The starting design is a 114-residue nanobody modelled against Pal, the bacterial peptidoglycan-associated lipoprotein. Every structure and binding outcome here is a computational prediction, not a measurement.

Target sequence: MGTVYFPFNASDLTEEARATLAQNADYLARRPDTKVQIEGHCDNRGSTEYNLALGERRALSVKAYLVKLGVAPDRMEVISYGEERPADPDQSEEAFARNRRAEFKPLSP

Starting nanobody: QVQLQESGGGLVQAGGSLRLSCAASGSTPRIYASGWYRQAPGKQREFVAISYSKGIIYAGSVKGRFTISRDNAKNTVYLQMNSLEPEDTAVYYCNVLYDVDWYWGQGTQVTVSA

Co-folded model of the target and the binder:
Amino acid sequence: MGTVYFPFNASDLTEEARATLAQNADYLARRPDTKVQIEGHCDNRGSTEYNLALGERRALSVKAYLVKLGVAPDRMEVISYGEERPADPDQSEEAFARNRRAEFKPLSP
Amino acid sequence: QVQLQESGGGLVQAGGSLRLSCAASGSTPRIYASGWYRQAPGKQREFVAISYSKGIIYAGSVKGRFTISRDNAKNTVYLQMNSLEPEDTAVYYCNVLYDVDWYWGQGTQVTVSA
């Protein structure tokens, strides 16, 4: 399942994120026993509490969209790591863009 | 199409209480998640609280004093603010997830005098 990305300080879904989520919804539809954790992540600009909340909002946006596409809500759990789990620890704009994301982790088969 | 209106702000003495409300207008889906943020003059917007079906998170500075809640039948979100301090003075904004989009209110002023 593909990772979705966000602009700086944003939690609304881009068109690219919505396209990725349509593919992820298809994957989950083909595997009805699969449950997933949706992890919200941020770059490290802003306070830790602000980014924890921003990560939560990102993961909630993703879940809401997948529910609209027909994925049962009880198949998805939301968590935020804020800025604490960077995909790329560099301080470049390219690294920041890779860190502003929501990831999918399997919880069950 | 969705408009949020905060209310309940005002002037209060330190130690006092206020209850903020955030109501949606128009024909809208039910609230999926909600939160409150605040911004004092010359400062960046800061997180206050977020609530969703499985949890509530509060900023450390308000934990134990503020309570977020909602009435789904009225599509209204609340922030109960107790034991107010002058440092709580700010414009308070609600932030609500309707359907698949986040919406912001226009803000309500809270002023806490010593």

Numbering runs sequentially along each chain, without an antibody scheme. The nanobody sits against a mostly helical face of Pal. Its framework residues Tyr37 and Phe47 cover the area around Pal's Tyr50, while its CDR2 loop meets Pal's Glu56. In the CDR3 loop, Asp99 and Asp101 form salt bridges with Pal's Lys68 and Arg18, respectively, and Trp102 rests against Pal's Ser11, Arg57 and Leu60. Each design mutates the template, meaning the best design so far.

## Design 1: V100M

Would the V100M variant bind Pal more weakly than the template, or more strongly? Prediction: more weakly, most likely.

Val100 rests against Pal's Tyr65 and Lys68, whereas methionine meets Pal's Lys63 and Ala64. The nanobody shifts, and its Ser53 takes over from Tyr52 in hydrogen bonding to Pal's Glu56. The longer side chain may not fit where valine does.

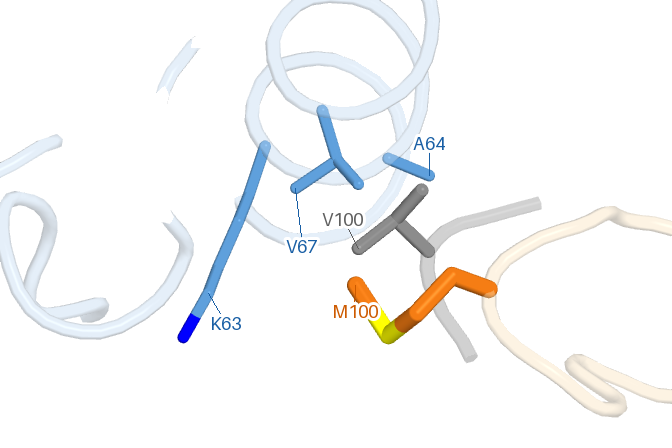
V100M near Pal's Lys63, Ala64 and Val67, with the old binder overlaid on the new pose (old side chain gray, new orange, target residues blue). Throughout, dashed lines are the polar contacts of just the one model drawn; the text goes by what most predictions agree on, which may be fewer bonds.

## Design 2: V100Y and W102Q

Is binding diminished in the V100Y/W102Q variant? Prediction: yes, greatly.

The variant has no reliable placement on Pal. In the template, Trp102 supplies broad packing and hydrogen bonds to Pal's Asp12 and Ser61. Glutamine probably cannot replace that large ring, though tyrosine at position 100 may share the blame.

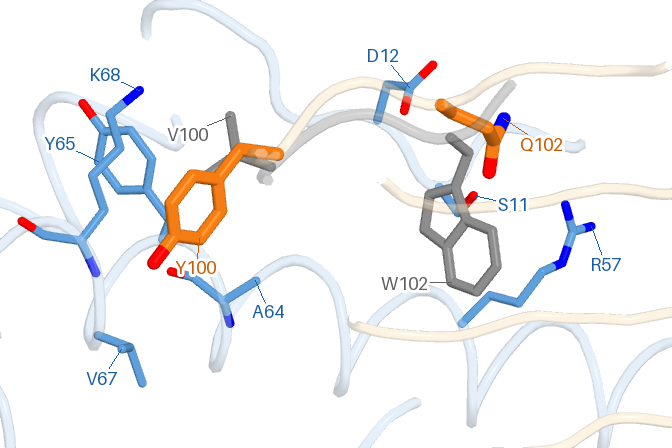
W102Q and V100Y overlaid on the earlier pose, near Pal's Ser11, Arg57, Tyr65 and Lys68.

## Design 3: A59M

Is A59M expected to strengthen or weaken binding? Prediction: weaken it substantially.

Both alanine and methionine at this CDR2 position only graze Pal's Glu49. Elsewhere, the nanobody's Ile57 gains contact with Pal's Leu52, but its Tyr37, Phe47 and Trp102 each lose some packing. The added bulk may disturb how the wider interface seats.

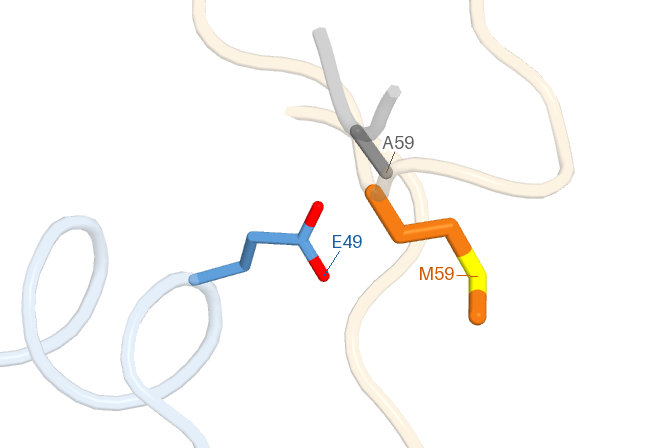
A59M beside Pal's Glu49.

## Design 4: Y32L and L97Q

Would Y32L with L97Q bind more weakly than the template, or more strongly? Prediction: more weakly, most likely.

Position 32, in CDR1, has no consistent partner before or after. In CDR3, Leu97 lies against Pal's Leu60, which glutamine only brushes. The nanobody moves, gaining framework contacts with Pal's Phe8 and Asn9 while its Tyr37 lets go of Pal's Tyr50 and Arg57. Losing the hydrophobic leucine pairing is a plausible cause, but neither mutation is tested alone.

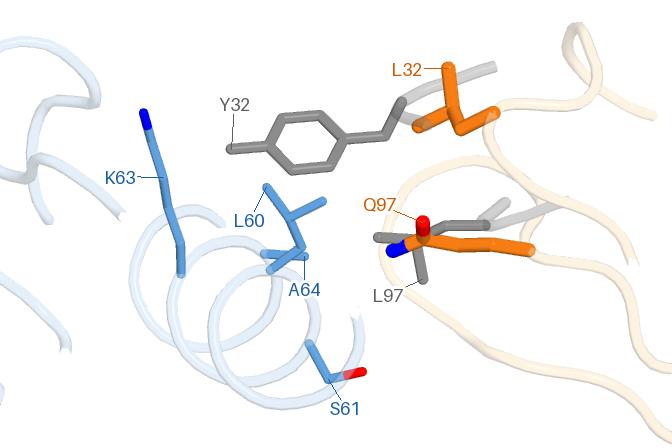
L97Q and Y32L with Pal's Leu60, Ser61, Lys63 and Ala64.

## Design 5: Y52R and W102Y

Is binding diminished by Y52R with W102Y? Prediction: yes, severely.

No dependable binding arrangement emerges. The template's Tyr52 hydrogen bonds to Pal's Glu56 and leans on Pal's Leu60. Arginine could in principle pair with that glutamate, and tyrosine keeps position 102 aromatic, but together these substitutes apparently fail to reproduce the original fit.

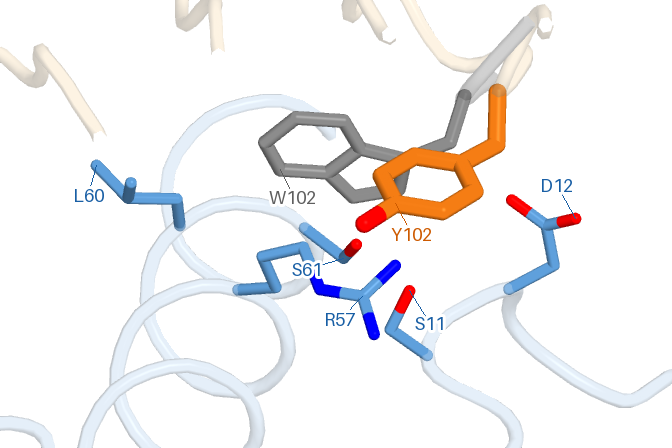
W102Y overlaid on the earlier pose, among Pal's Ser11, Asp12, Arg57, Leu60 and Ser61.

## Design 6: D101Y

Is D101Y expected to strengthen or weaken binding? Prediction: strengthen it.

Asp101 forms a salt bridge with Pal's Arg18 but also sits near Pal's negatively charged Asp12. Neutral tyrosine hydrogen bonds to Arg18, so it probably relieves repulsion while keeping a useful partner. At Pal's Arg57, the nanobody gains packing from Trp104 and loses a hydrogen bond from Asn95. D101Y is carried forward into the template.

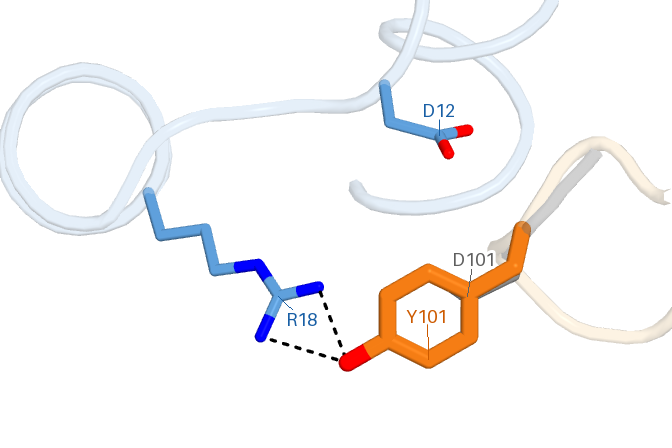
D101Y beside Pal's Asp12 and Arg18.

## Design 7: Y52I and Y101S

Would Y52I with Y101S bind more weakly than the new template, or more strongly? Prediction: much more weakly, most likely.

Isoleucine still touches Pal's Glu56, but loses the hydrogen bond to it and the contact with Pal's Leu60. Serine gives up the bond to Pal's Arg18 and only skims Pal's Asp12. Either loss could matter, and simply keeping position 101 neutral does not protect this pair.

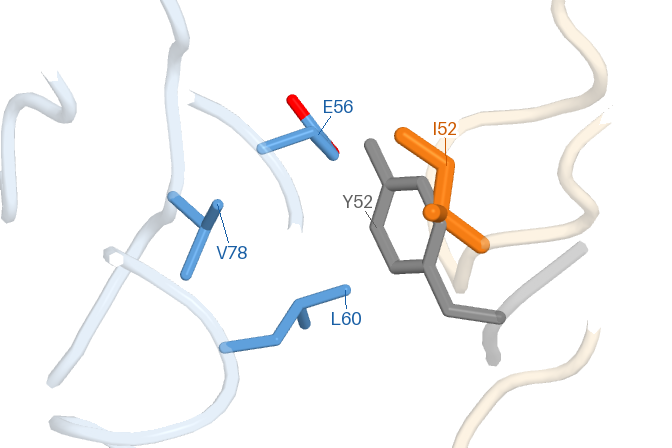
Y52I with Pal's Glu56, Leu60 and Val78.

## Design 8: N95R

Is binding diminished in the N95R variant? Prediction: yes, sharply.

The template's Asn95, in CDR3, lies just within reach of Pal's Arg57. With arginine there, the nanobody cannot be placed with confidence. A long, positive side chain next to another arginine plausibly brings both crowding and repulsion.

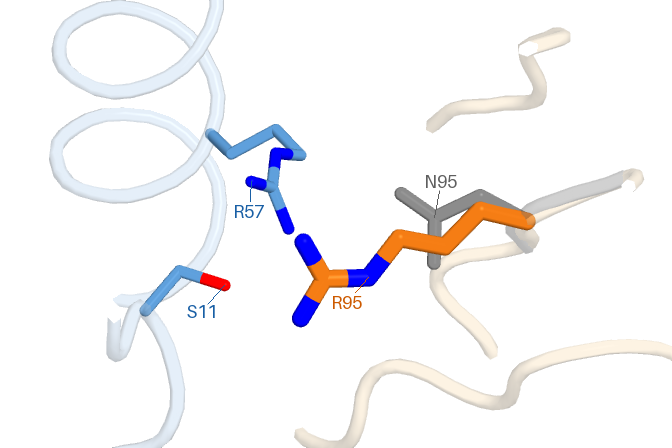
N95R overlaid on the earlier pose, near Pal's Ser11 and Arg57.

## Design 9: I50N and L97F

Should I50N with L97F strengthen or weaken binding? Prediction: weaken it greatly.

In the template, Ile50 of CDR2 rests on Pal's Glu56, and Leu97 on Pal's Leu60. The variant's position is uncertain, so its contacts cannot be read. Asparagine may sacrifice nonpolar packing, phenylalanine may be too bulky, or both.

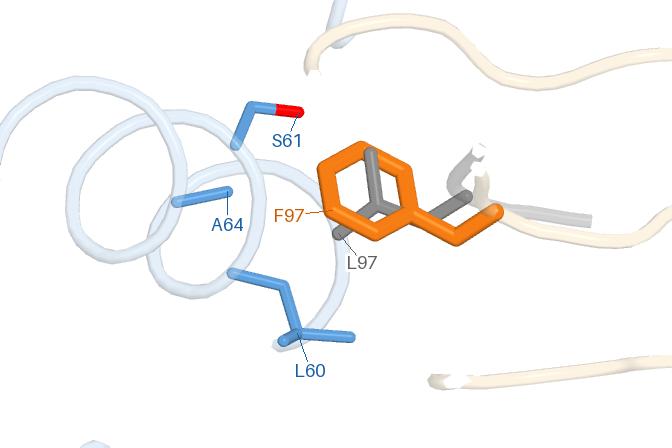
L97F with Pal's Leu60, Ser61 and Ala64.

## Design 10: A59G

Would A59G bind more weakly than the template, or more strongly? Prediction: probably neither; the two are roughly equal.

Glycine, like alanine, makes only glancing contact with Pal's Glu49. Taken with A59M, this suggests that position 59 contributes little directly but needs to stay small. The template keeps alanine.

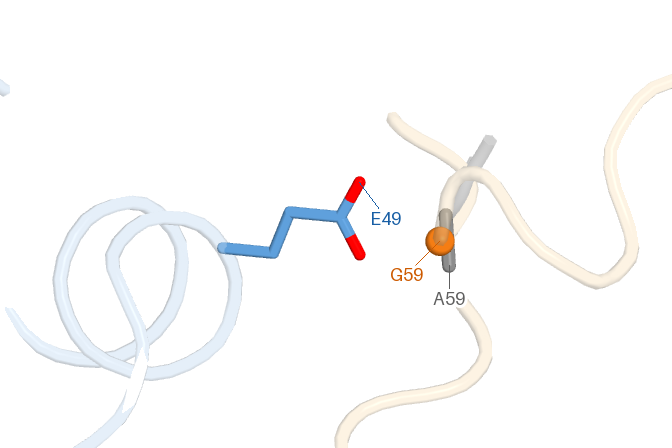
A59G beside Pal's Glu49.

## Design 11: Y32Q and Y52H

Is binding diminished by Y32Q with Y52H? Prediction: no, it is enhanced.

Histidine keeps the hydrogen bond to Pal's Glu56 and the packing against Pal's Leu60, using a smaller ring. Tyr32 lightly touches Pal's Ala64 and Val67 in the template, while glutamine has no stable partner. These contacts do not clearly explain the gain, and neither mutation can take sole credit. Both join the template.

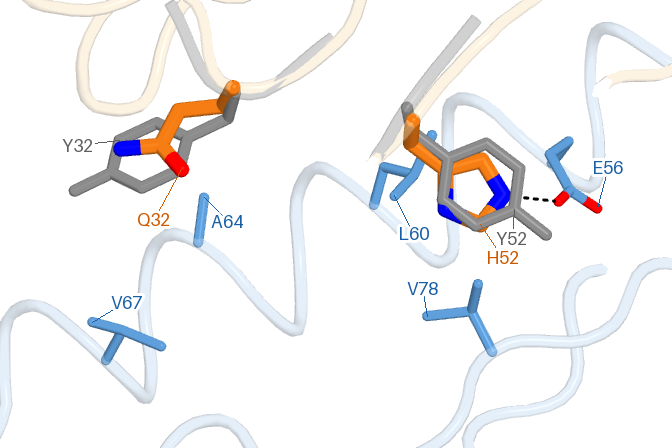
Y52H and Y32Q with Pal's Glu56, Leu60, Ala64 and Val67.

## Design 12: D99R and V100Y

Is D99R with V100Y expected to strengthen or weaken binding? Prediction: weaken it severely.

No trustworthy pose is found. D99R puts a positive charge where aspartate pairs with Pal's positive Lys68, and V100Y puts a large ring where valine fits against Pal's Ala64, Tyr65 and Lys68. Repulsion and crowding are both plausible.

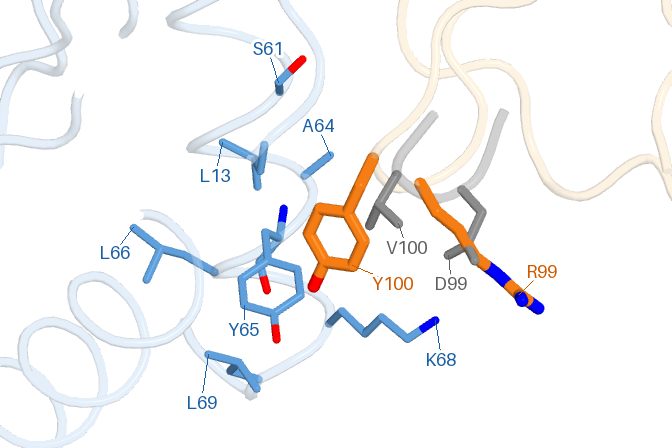
V100Y and D99R overlaid on the earlier pose, near Pal's Ala64, Tyr65 and Lys68.

## Design 13: N95G and Y101R

Would N95G with Y101R bind more weakly than the template, or more strongly? Prediction: far more weakly, most likely.

Asn95 and Tyr101 touch Pal only lightly in the current template, and the variant lacks a convincing placement, so contacts explain little. Arginine might be repelled by Pal's Arg18, while glycine might loosen the base of CDR3.

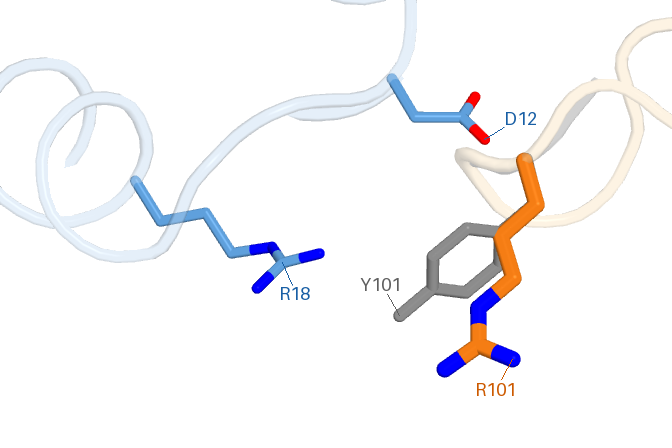
Y101R overlaid on the earlier pose, beside Pal's Asp12 and Arg18.

## Design 14: I57L

Is binding diminished in the I57L variant? Prediction: yes, drastically.

Ile57, in CDR2, only grazes Pal's Glu56 in the template, yet swapping it for its isomer leaves the complex unresolved. The contacts do not account for this. Isoleucine's branch close to the backbone may help hold the local shape.

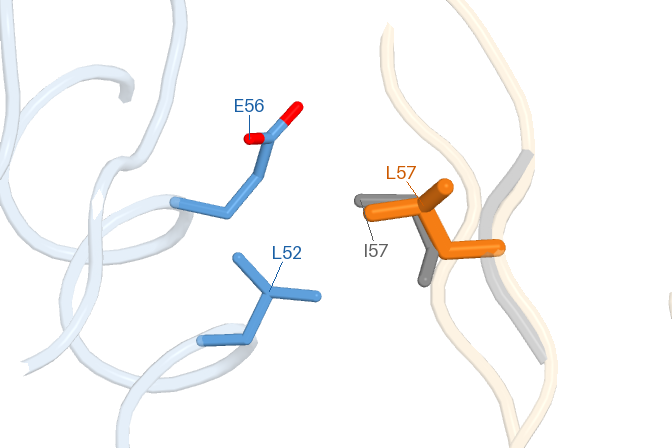
I57L overlaid on the earlier pose, near Pal's Leu52 and Glu56.

## Design 15: H52F and W102E

Should H52F with W102E strengthen or weaken binding? Prediction: weaken it greatly.

The variant finds no reliable seat on Pal. Phenylalanine cannot make histidine's hydrogen bond to Pal's Glu56, and glutamate replaces tryptophan's broad surface with a negative charge near Pal's Asp12. Either could be responsible.

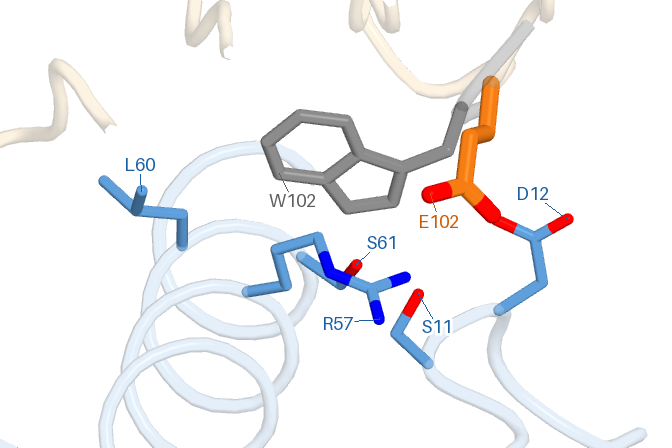
W102E overlaid on the earlier pose, among Pal's Ser11, Asp12, Arg57, Leu60 and Ser61.

## Design 16: V100F

Would V100F bind more weakly than the template, or more strongly? Prediction: much more weakly, most likely.

Valine nestles against Pal's Ala64, Tyr65 and Lys68, while phenylalanine leaves the pose in doubt. Since methionine and both tyrosine-containing pairs also fare worse, the likeliest reading is that this spot has little room to spare.

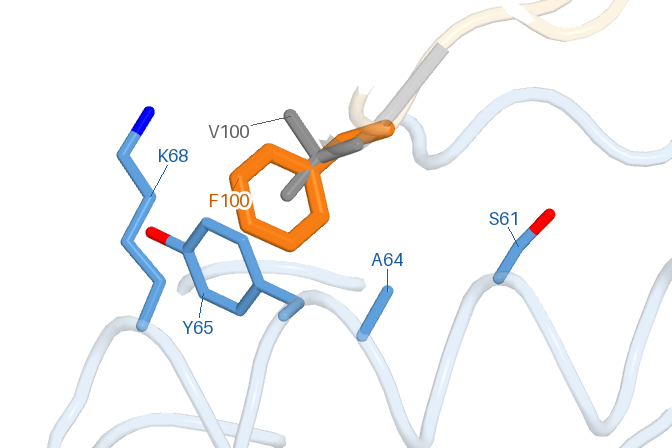
V100F with Pal's Ser61, Ala64, Tyr65 and Lys68.

## What Pal wants from a binder

The best design carries Y32Q, Y52H and D101Y. It is predicted to bind far better than the starting nanobody, with a confidently modelled interface.

Final sequence: QVQLQESGGGLVQAGGSLRLSCAASGSTPRIQASGWYRQAPGKQREFVAISHSKGIIYAGSVKGRFTISRDNAKNTVYLQMNSLEPEDTAVYYCNVLYDVYWYWGQGTQVTVSA

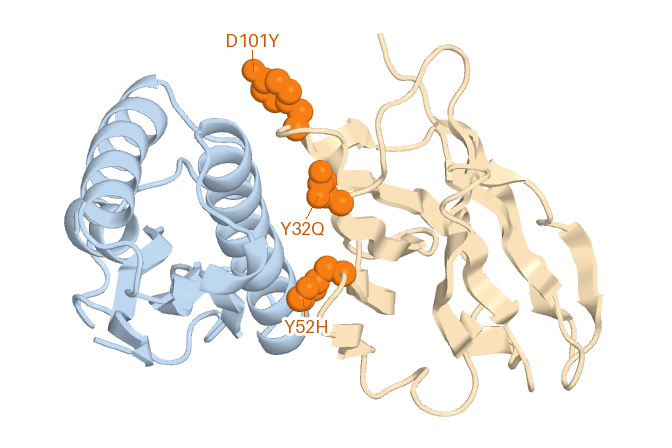
The final complex, with Pal in pale blue, the nanobody in pale orange and the Y32Q, Y52H and D101Y side chains as orange spheres.

The predictions favor a CDR3 that keeps tryptophan at 102, against Pal's Ser11, Arg57 and Leu60, and compact valine at 100. They also favor leucine at 97 against Pal's Leu60 and aspartate at 99 facing Pal's Lys68, although positions 97, 99 and 102 change only in paired mutations. At 101, near Pal's Asp12 and Arg18, neutral tyrosine is preferred to aspartate.

In CDR2, the favored designs give position 52 a ring that can hydrogen bond to Pal's Glu56 while covering Pal's Leu60. They keep isoleucine at 50 and 57 and a small residue at 59. The framework's Tyr37, Phe47 and Gly60, never mutated here, complete the modelled interface around Pal's Glu49, Tyr50, Ala53 and Arg57.

The predictions argue against extra bulk at 59 or 100, and against placing arginine opposite Pal's positive residues, most clearly at 95. They also caution against assuming that a lightly contacting residue such as the nanobody's Ile57 is free to change.